# Nanobody substitutions against the Helicobacter pylori RNA-binding S4 domain-containing protein

Target sequence: MQKVFIALTDHKRLDEFLAKELQISKNQVLNLIKEGLVFCQKKGVKKGGLALKKGDEITLLTPKITQKPLKKGLI

Starting nanobody (both chains numbered sequentially, without an antibody scheme): QVQLQESGGGLVQPGGSLRLSCAASGRTFIIKSGSWFRQAPGKEREFVAVAVRRGGRTFYADSVQGRFTVSRDDAKNTVYLQMNSLKPEDTAVYYCAIFVAFPDGDYDWYWGQGTQVTVSA

Every structure and binding effect described here was computed, not measured.

## Candidate 1: Y107D

Carrying Y107D in CDR3, the binder was predicted to bind better than the starting design. Tyr107 had packed on target Lys34, whereas Asp107 only grazed target Lys46. Elsewhere, binder Lys32 gained a hydrogen bond to the target's Lys34 backbone, and binder Phe47 and Val50 packed on target Gln2 and Leu37, respectively. A negative charge plausibly suited this lysine-rich patch. This candidate became the reference.

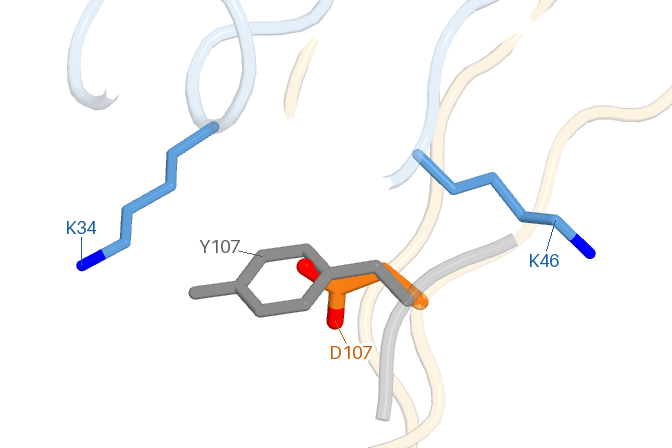
Y107D near target Lys34 and Lys46, with the old side chain gray, the new one orange and target residues blue. Throughout, dashed lines are the polar contacts of just the one model drawn; only those that persist from model to model count as bonds in the text.

## Candidate 2: S33I and D108E

With S33I and D108E, the predicted grip on the target loosened sharply. In the reference, CDR1 Ser33 hydrogen-bonded to the backbone of target Glu35 and Gly36, and CDR3 Asp108 formed a salt bridge with target Lys46. The variant could not be placed reliably. Isoleucine lacks a hydroxyl and glutamate lengthens the acid's reach, so either could have been responsible.

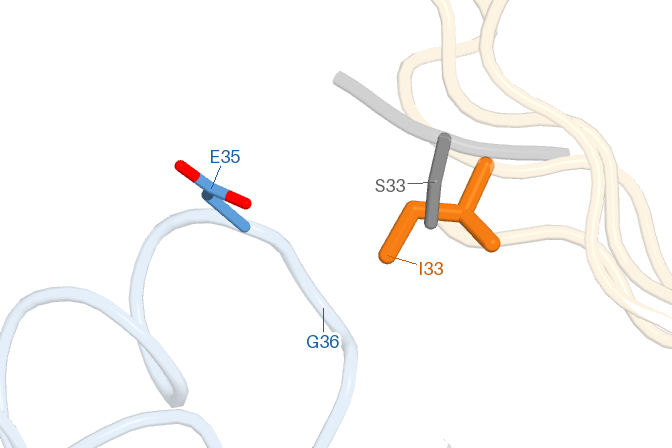
S33I beside target Glu35 and Gly36.

## Candidate 3: S33N and F99W

The S33N and F99W variant probably bound far less strongly, according to the prediction. CDR3 Phe99 had packed on target Lys34, Gly36 and Lys46, with binder Ser33 also against Gly36. No dependable binding mode emerged. Enlarging both side chains may have crowded that stretch of target backbone.

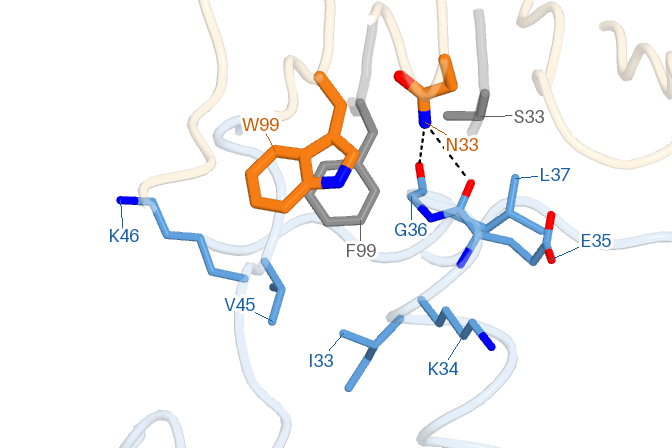
F99W and S33N with target residues Ile33 to Leu37, Val45 and Lys46.

## Candidate 4: W109Y

The predicted effect of W109Y on affinity was strongly detrimental. CDR3 Trp109 had packed on target Gly36, Phe39 and Gly44 and hydrogen-bonded to the Val45 backbone. Tyr109 still packed widely, but its hydrogen bond went to the target's Gly36 backbone instead. Binder Ser33 lost its own bond to that glycine, and binder Phe99 left target Lys46. An aromatic ring alone apparently could not replace the indole's shape and donor position.

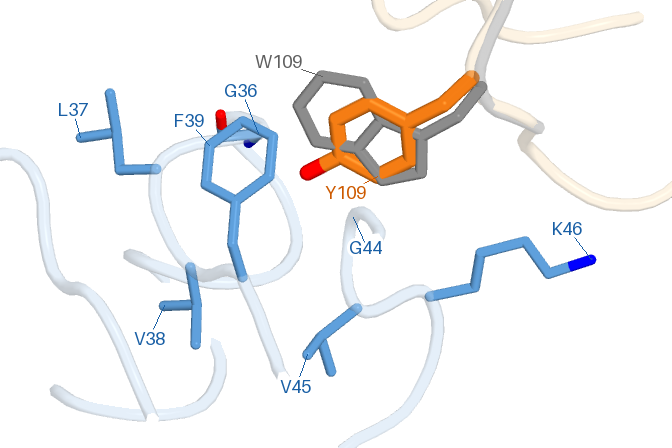
W109Y among target Gly36, Phe39, Gly44, Val45 and Lys46.

## Candidate 5: W109A

Carrying W109A, the binder was predicted to bind much worse than the reference. Alanine removed both the ring that lay against target Phe39 and the donor to the target's Val45 backbone. The modelled complex was too uncertain to interpret, consistent with the tryptophan acting as an anchor.

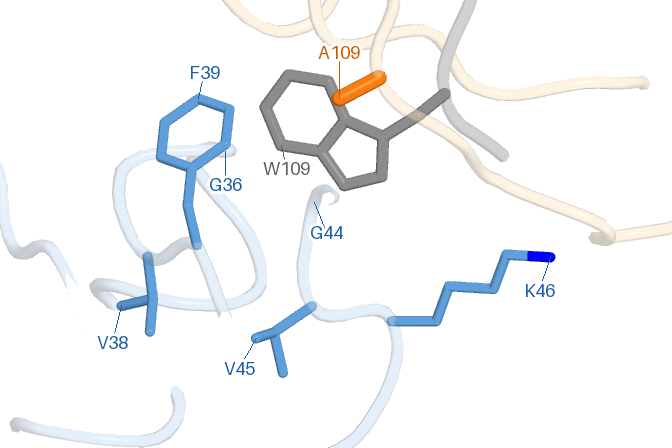
W109A facing target Gly36, Phe39, Gly44 and Val45.

## Candidate 6: F99L and D107N

The modelled grip of the F99L and D107N variant loosened greatly. Leu99 kept the packing on target Gly36 but lost that on Lys34 and Lys46. Asn107 brushed target Lys46 as the aspartate had, now without a charge, and binder Lys32 lost its hydrogen bond to the target's Lys34 backbone. Both reduced packing and lost charge could have contributed.

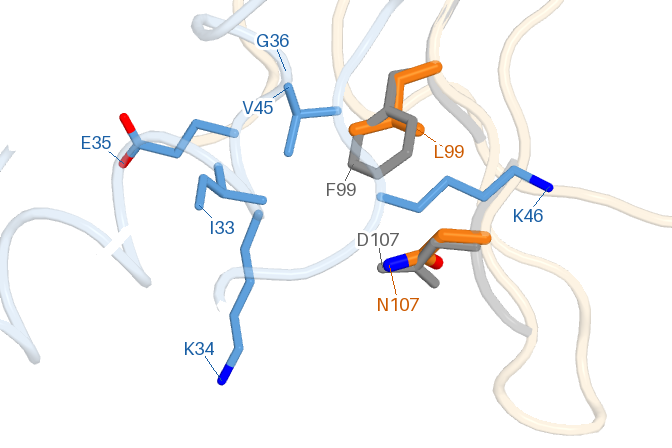
F99L and D107N near target Lys34, Gly36 and Lys46.

## Candidate 7: R57N and W109S

The R57N and W109S variant was computed to bind far less strongly. Neutral asparagine could not reproduce the salt bridge from CDR2 Arg57 to target Glu35, and serine was too small to cover the tryptophan's site. No reliable complex was obtained. Since shrinking binder residue 109 had been costly alone, this said little about Arg57.

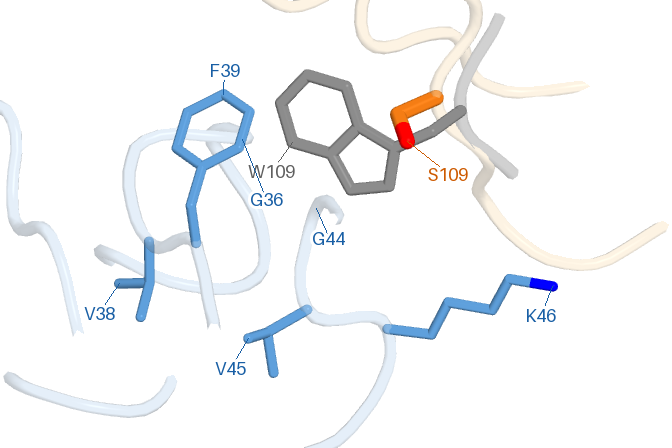
W109S facing target Gly36, Phe39, Gly44 and Val45.

## Candidate 8: W109N

For W109N, the expected effect on affinity was severely detrimental. Asn109 packed on target Gly44 and hydrogen-bonded to its backbone, giving up Gly36, Phe39 and Val45. Binder Phe99 also left target Lys34. New contacts from binder Phe47, Asp108 and Trp111, to target Gln2, Lys46 and Lys42 respectively, evidently did not make up for the missing indole.

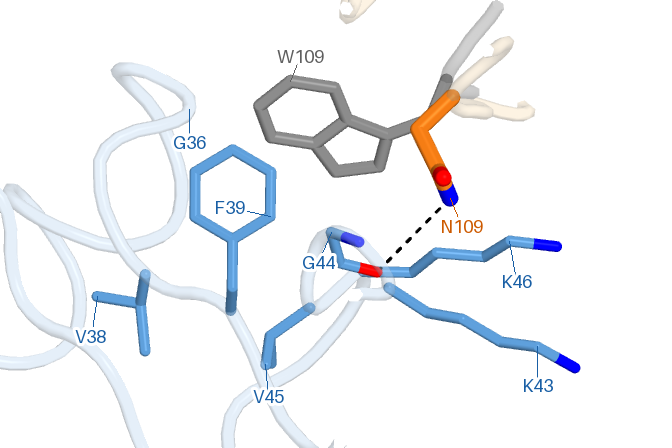
W109N with target Gly36, Phe39, Gly44 and Val45.

## Candidate 9: K32L and S35T

Carrying K32L and S35T in CDR1, the binder was predicted to bind better than the reference. Leu32 packed on target Lys34 in place of the earlier backbone hydrogen bond, and binder Asp107 gained a salt bridge to that lysine. Thr35 lightly touched target Gly36 as well as Leu61, which the serine had already grazed. Binder Ser33 lost its hydrogen bond to target Gly36, and binder Phe47 left target Gln2.

Removing a positive charge beside target Lys34 may have helped, though neither substitution was tested alone. Both were carried forward with Y107D as the new reference.

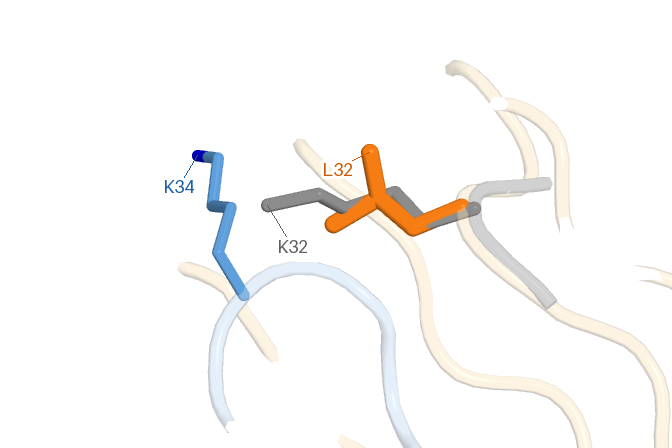
K32L beside target Lys34.

## Candidate 10: T35S and W109A

With T35S and W109A, the computed grip loosened drastically. Restoring serine removed a methyl group near target Gly36 and Leu61, while alanine again stripped away the indole's contacts. The variant had no trustworthy placement. W109A alone had done comparable damage earlier, so the role of binder Thr35 remained open.

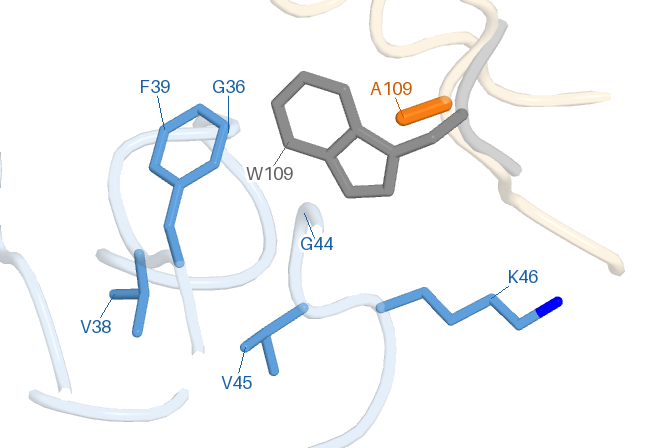
W109A laid onto the reference pose, with target Gly36, Phe39, Gly44 and Val45.

## Candidate 11: S33N

By the prediction, the S33N variant probably bound much less strongly. Ser33 now sat at the edge of contact with target Glu35 and Gly36, whereas Asn33 packed on both and hydrogen-bonded to their backbone. Binder Phe59 gained target Leu61, but framework Trp111 lost target Phe39. The contacts did not readily explain so large a drop; the bigger side chain may have shifted the binder's seating.

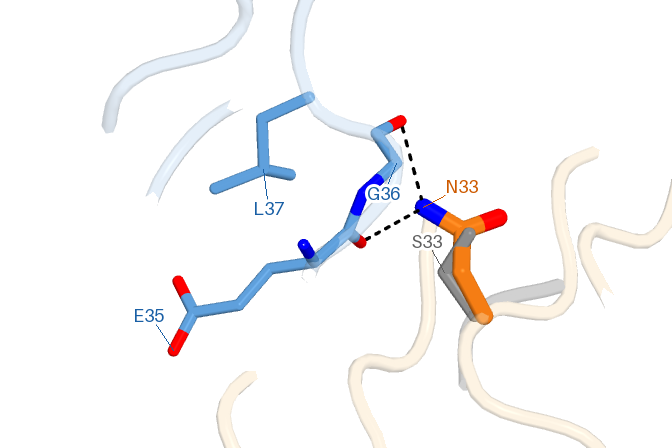
S33N against target Glu35, Gly36 and Leu37.

## Candidate 12: T35S and V52R

The predicted effect of T35S with V52R on affinity was strongly detrimental. CDR2 Val52 had packed on target Glu35 and Leu37. Arg52 kept that packing and added a salt bridge to Glu35, but binder Arg54 and Arg57 both lost theirs, suggesting competition for one carboxylate. Binder Phe47 also left target Met1, and binder Ser35 grazed only target Gly36.

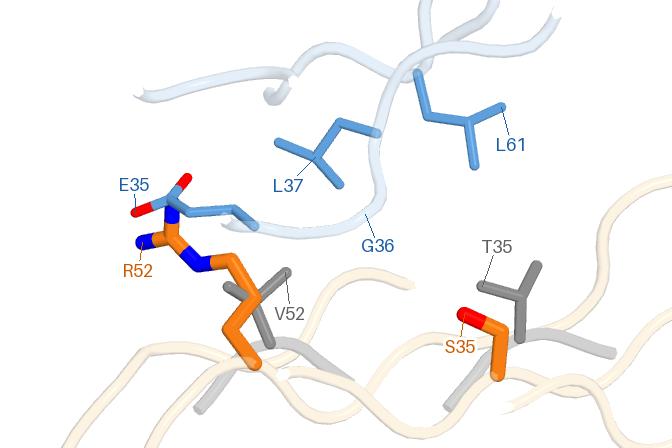
V52R and T35S with target Glu35, Gly36, Leu37 and Leu61.

## Candidate 13: R57K

Carrying R57K, the binder was predicted to bind about as well as the reference. Lys57 preserved the arginine's salt bridge to target Glu35, suggesting that either long, positive side chain could serve here. The reference kept Arg57.

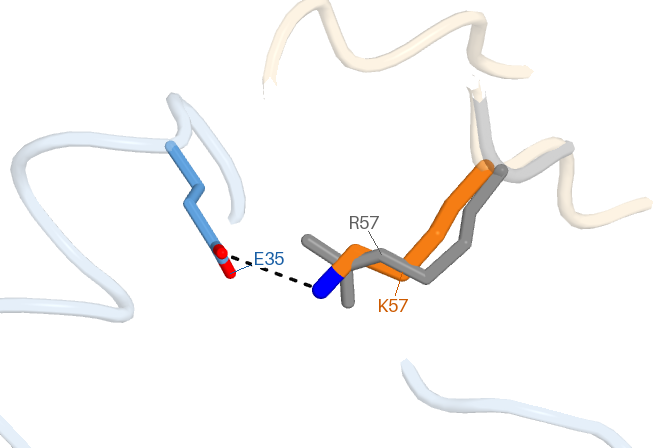
R57K beside target Glu35.

## Candidate 14: S33R and D108L

The predicted grip of the S33R and D108L variant loosened greatly. Arginine put a long, charged side chain where serine had just reached target Glu35 and Gly36, and leucine could not keep the aspartate's salt bridge to target Lys46. With no credible model of the complex, crowding and charge loss could not be separated.

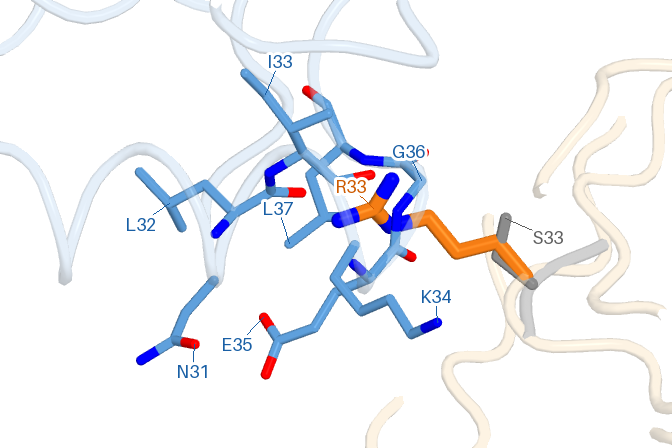
S33R laid onto the reference pose, with target residues Asn31 to Leu37.

## Candidate 15: V52S and R53S

The V52S and R53S variant was expected to bind far less strongly. Ser52 hydrogen-bonded to target Glu35 but lost the valine's packing on Leu37. Neither arginine nor serine at CDR2 position 53 made a persistent target contact. Gains elsewhere, including binder Thr35 on target Phe39 and binder Phe59 on target Leu61, did not compensate. Lost hydrophobic packing was a plausible cause, though R53S could have acted indirectly.

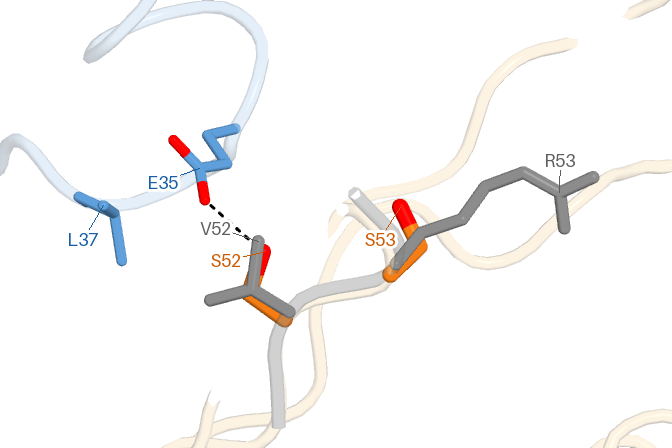
V52S and R53S near target Glu35 and Leu37.

## Candidate 16: S33H and R57K

The computed effect of S33H with R57K on affinity was severely detrimental. The complex could not be modelled with confidence. Because lysine at binder position 57 had maintained the bridge to target Glu35 on its own, the likelier cause was histidine's ring in the serine's small space beside target Gly36.

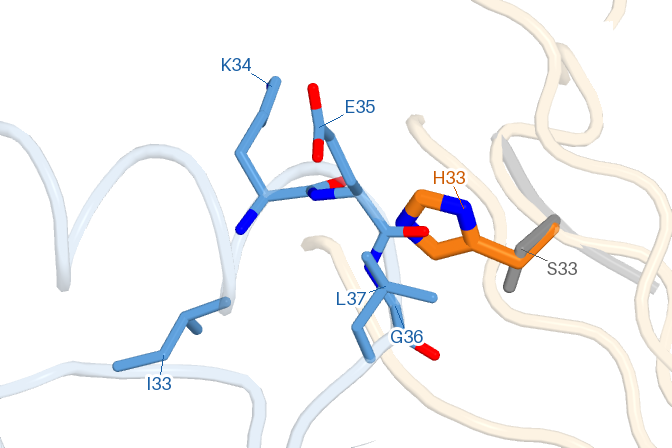
S33H laid onto the reference pose, with target residues Ile33 to Leu37.

## Candidate 17: W109N

Carrying W109N, this time alongside K32L and S35T, the binder was predicted to bind much worse than the reference. Its position on the target was now uncertain. The CDR1 substitutions evidently had not reduced its reliance on Trp109 packing against target Gly36, Phe39 and Gly44.

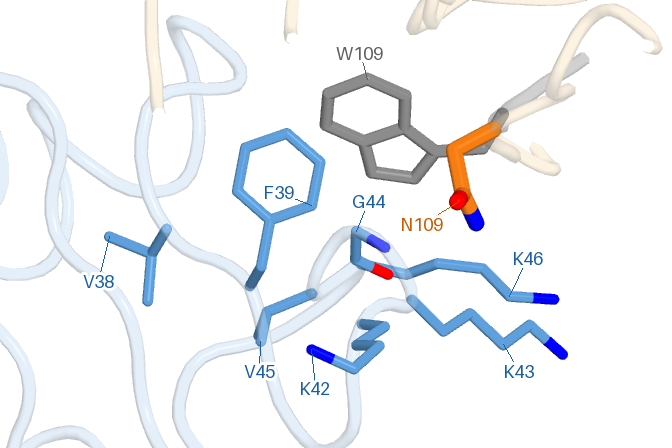
W109N with target Phe39 and residues Lys42 to Lys46.

## Candidate 18: S33E

With S33E, the modelled grip loosened sharply, and no convincing binding mode remained. Glutamate added bulk where serine had skimmed target Glu35 and Gly36. Repulsion from Glu35 was possible, but size better fitted the full series, in which neutral and positive replacements had also fared poorly.

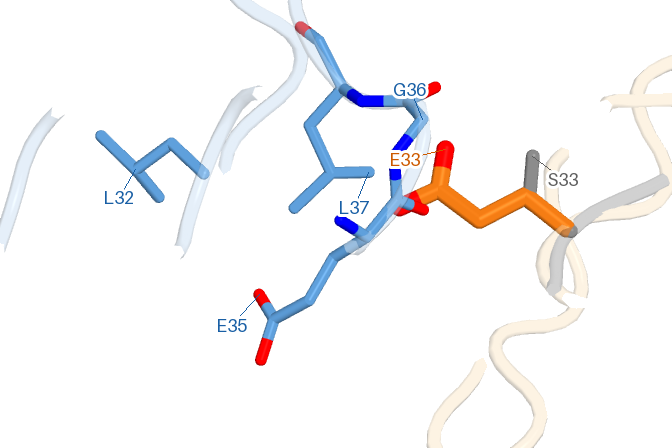
S33E laid onto the reference pose, with target Leu32, Glu35, Gly36 and Leu37.

## Candidate 19: V52R

The V52R variant probably bound far less strongly, according to the model. Arg52 packed on target Leu37 and bridged to Glu35, while binder Arg54 and Arg57 again lost their salt bridges and binder Phe47 left target Met1. V52R was thus damaging without T35S, apparently by trading two charge pairs for one.

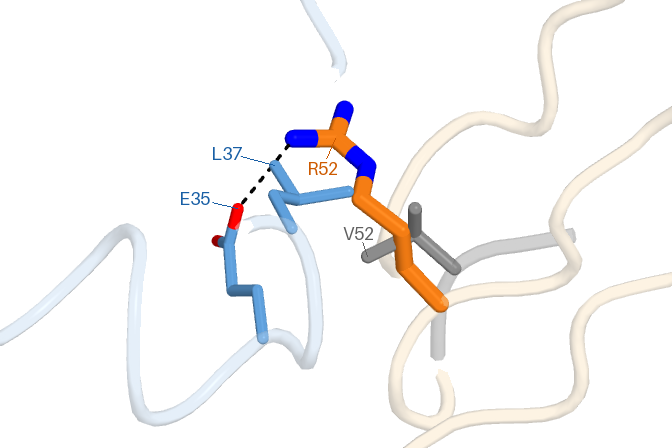
V52R beside target Glu35 and Leu37.

## The final design: K32L, S35T and Y107D

Candidate 9 was the best overall. Its modelled interface was confident, and it was predicted to bind far better than the starting nanobody.

Final sequence: QVQLQESGGGLVQPGGSLRLSCAASGRTFIILSGTWFRQAPGKEREFVAVAVRRGGRTFYADSVQGRFTVSRDDAKNTVYLQMNSLKPEDTAVYYCAIFVAFPDGDDDWYWGQGTQVTVSA

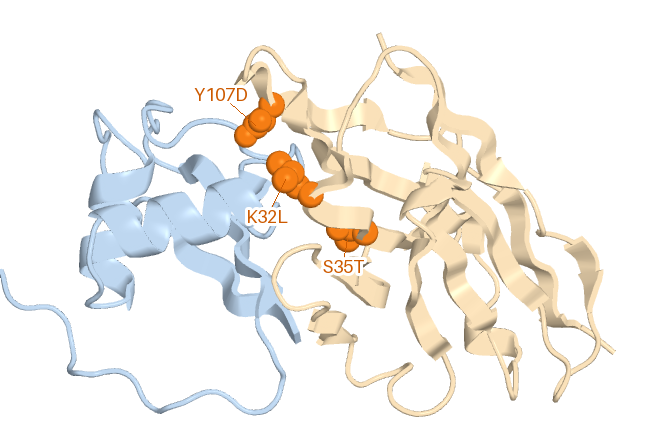
The final complex, with the target pale blue, the binder pale orange and side chains that differ from the start as orange spheres.

## What the predictions favored

The clearest preference was for tryptophan at binder position 109, covering target Gly36, Phe39 and Gly44 and hydrogen-bonding to the Val45 backbone. Even tyrosine fell far short. Binder Phe99 packed nearby on target Lys34, Gly36 and Lys46, though it was only changed in pairs. Binder Phe37 and Trp111 also met target Phe39, while binder Phe47, Val50 and Phe59 covered the patch around target Met1, Leu37 and Leu61; these five were never varied.

Complementary charges surrounded this packing. Binder Asp107, Asp108 and Glu44 paired with target Lys34, Lys46 and Lys42, respectively. Binder Arg54 and Arg57 shared target Glu35, with lysine acceptable at 57. Leucine at binder position 32 and threonine at 35 were favored as a pair.

The predictions argued for keeping a small serine at binder position 33 and a compact, hydrophobic valine at 52. They disfavored replacing binder Trp109, adding bulk against target Gly36, or bringing a third arginine to target Glu35, even when the new side chain made a hydrogen bond or salt bridge of its own.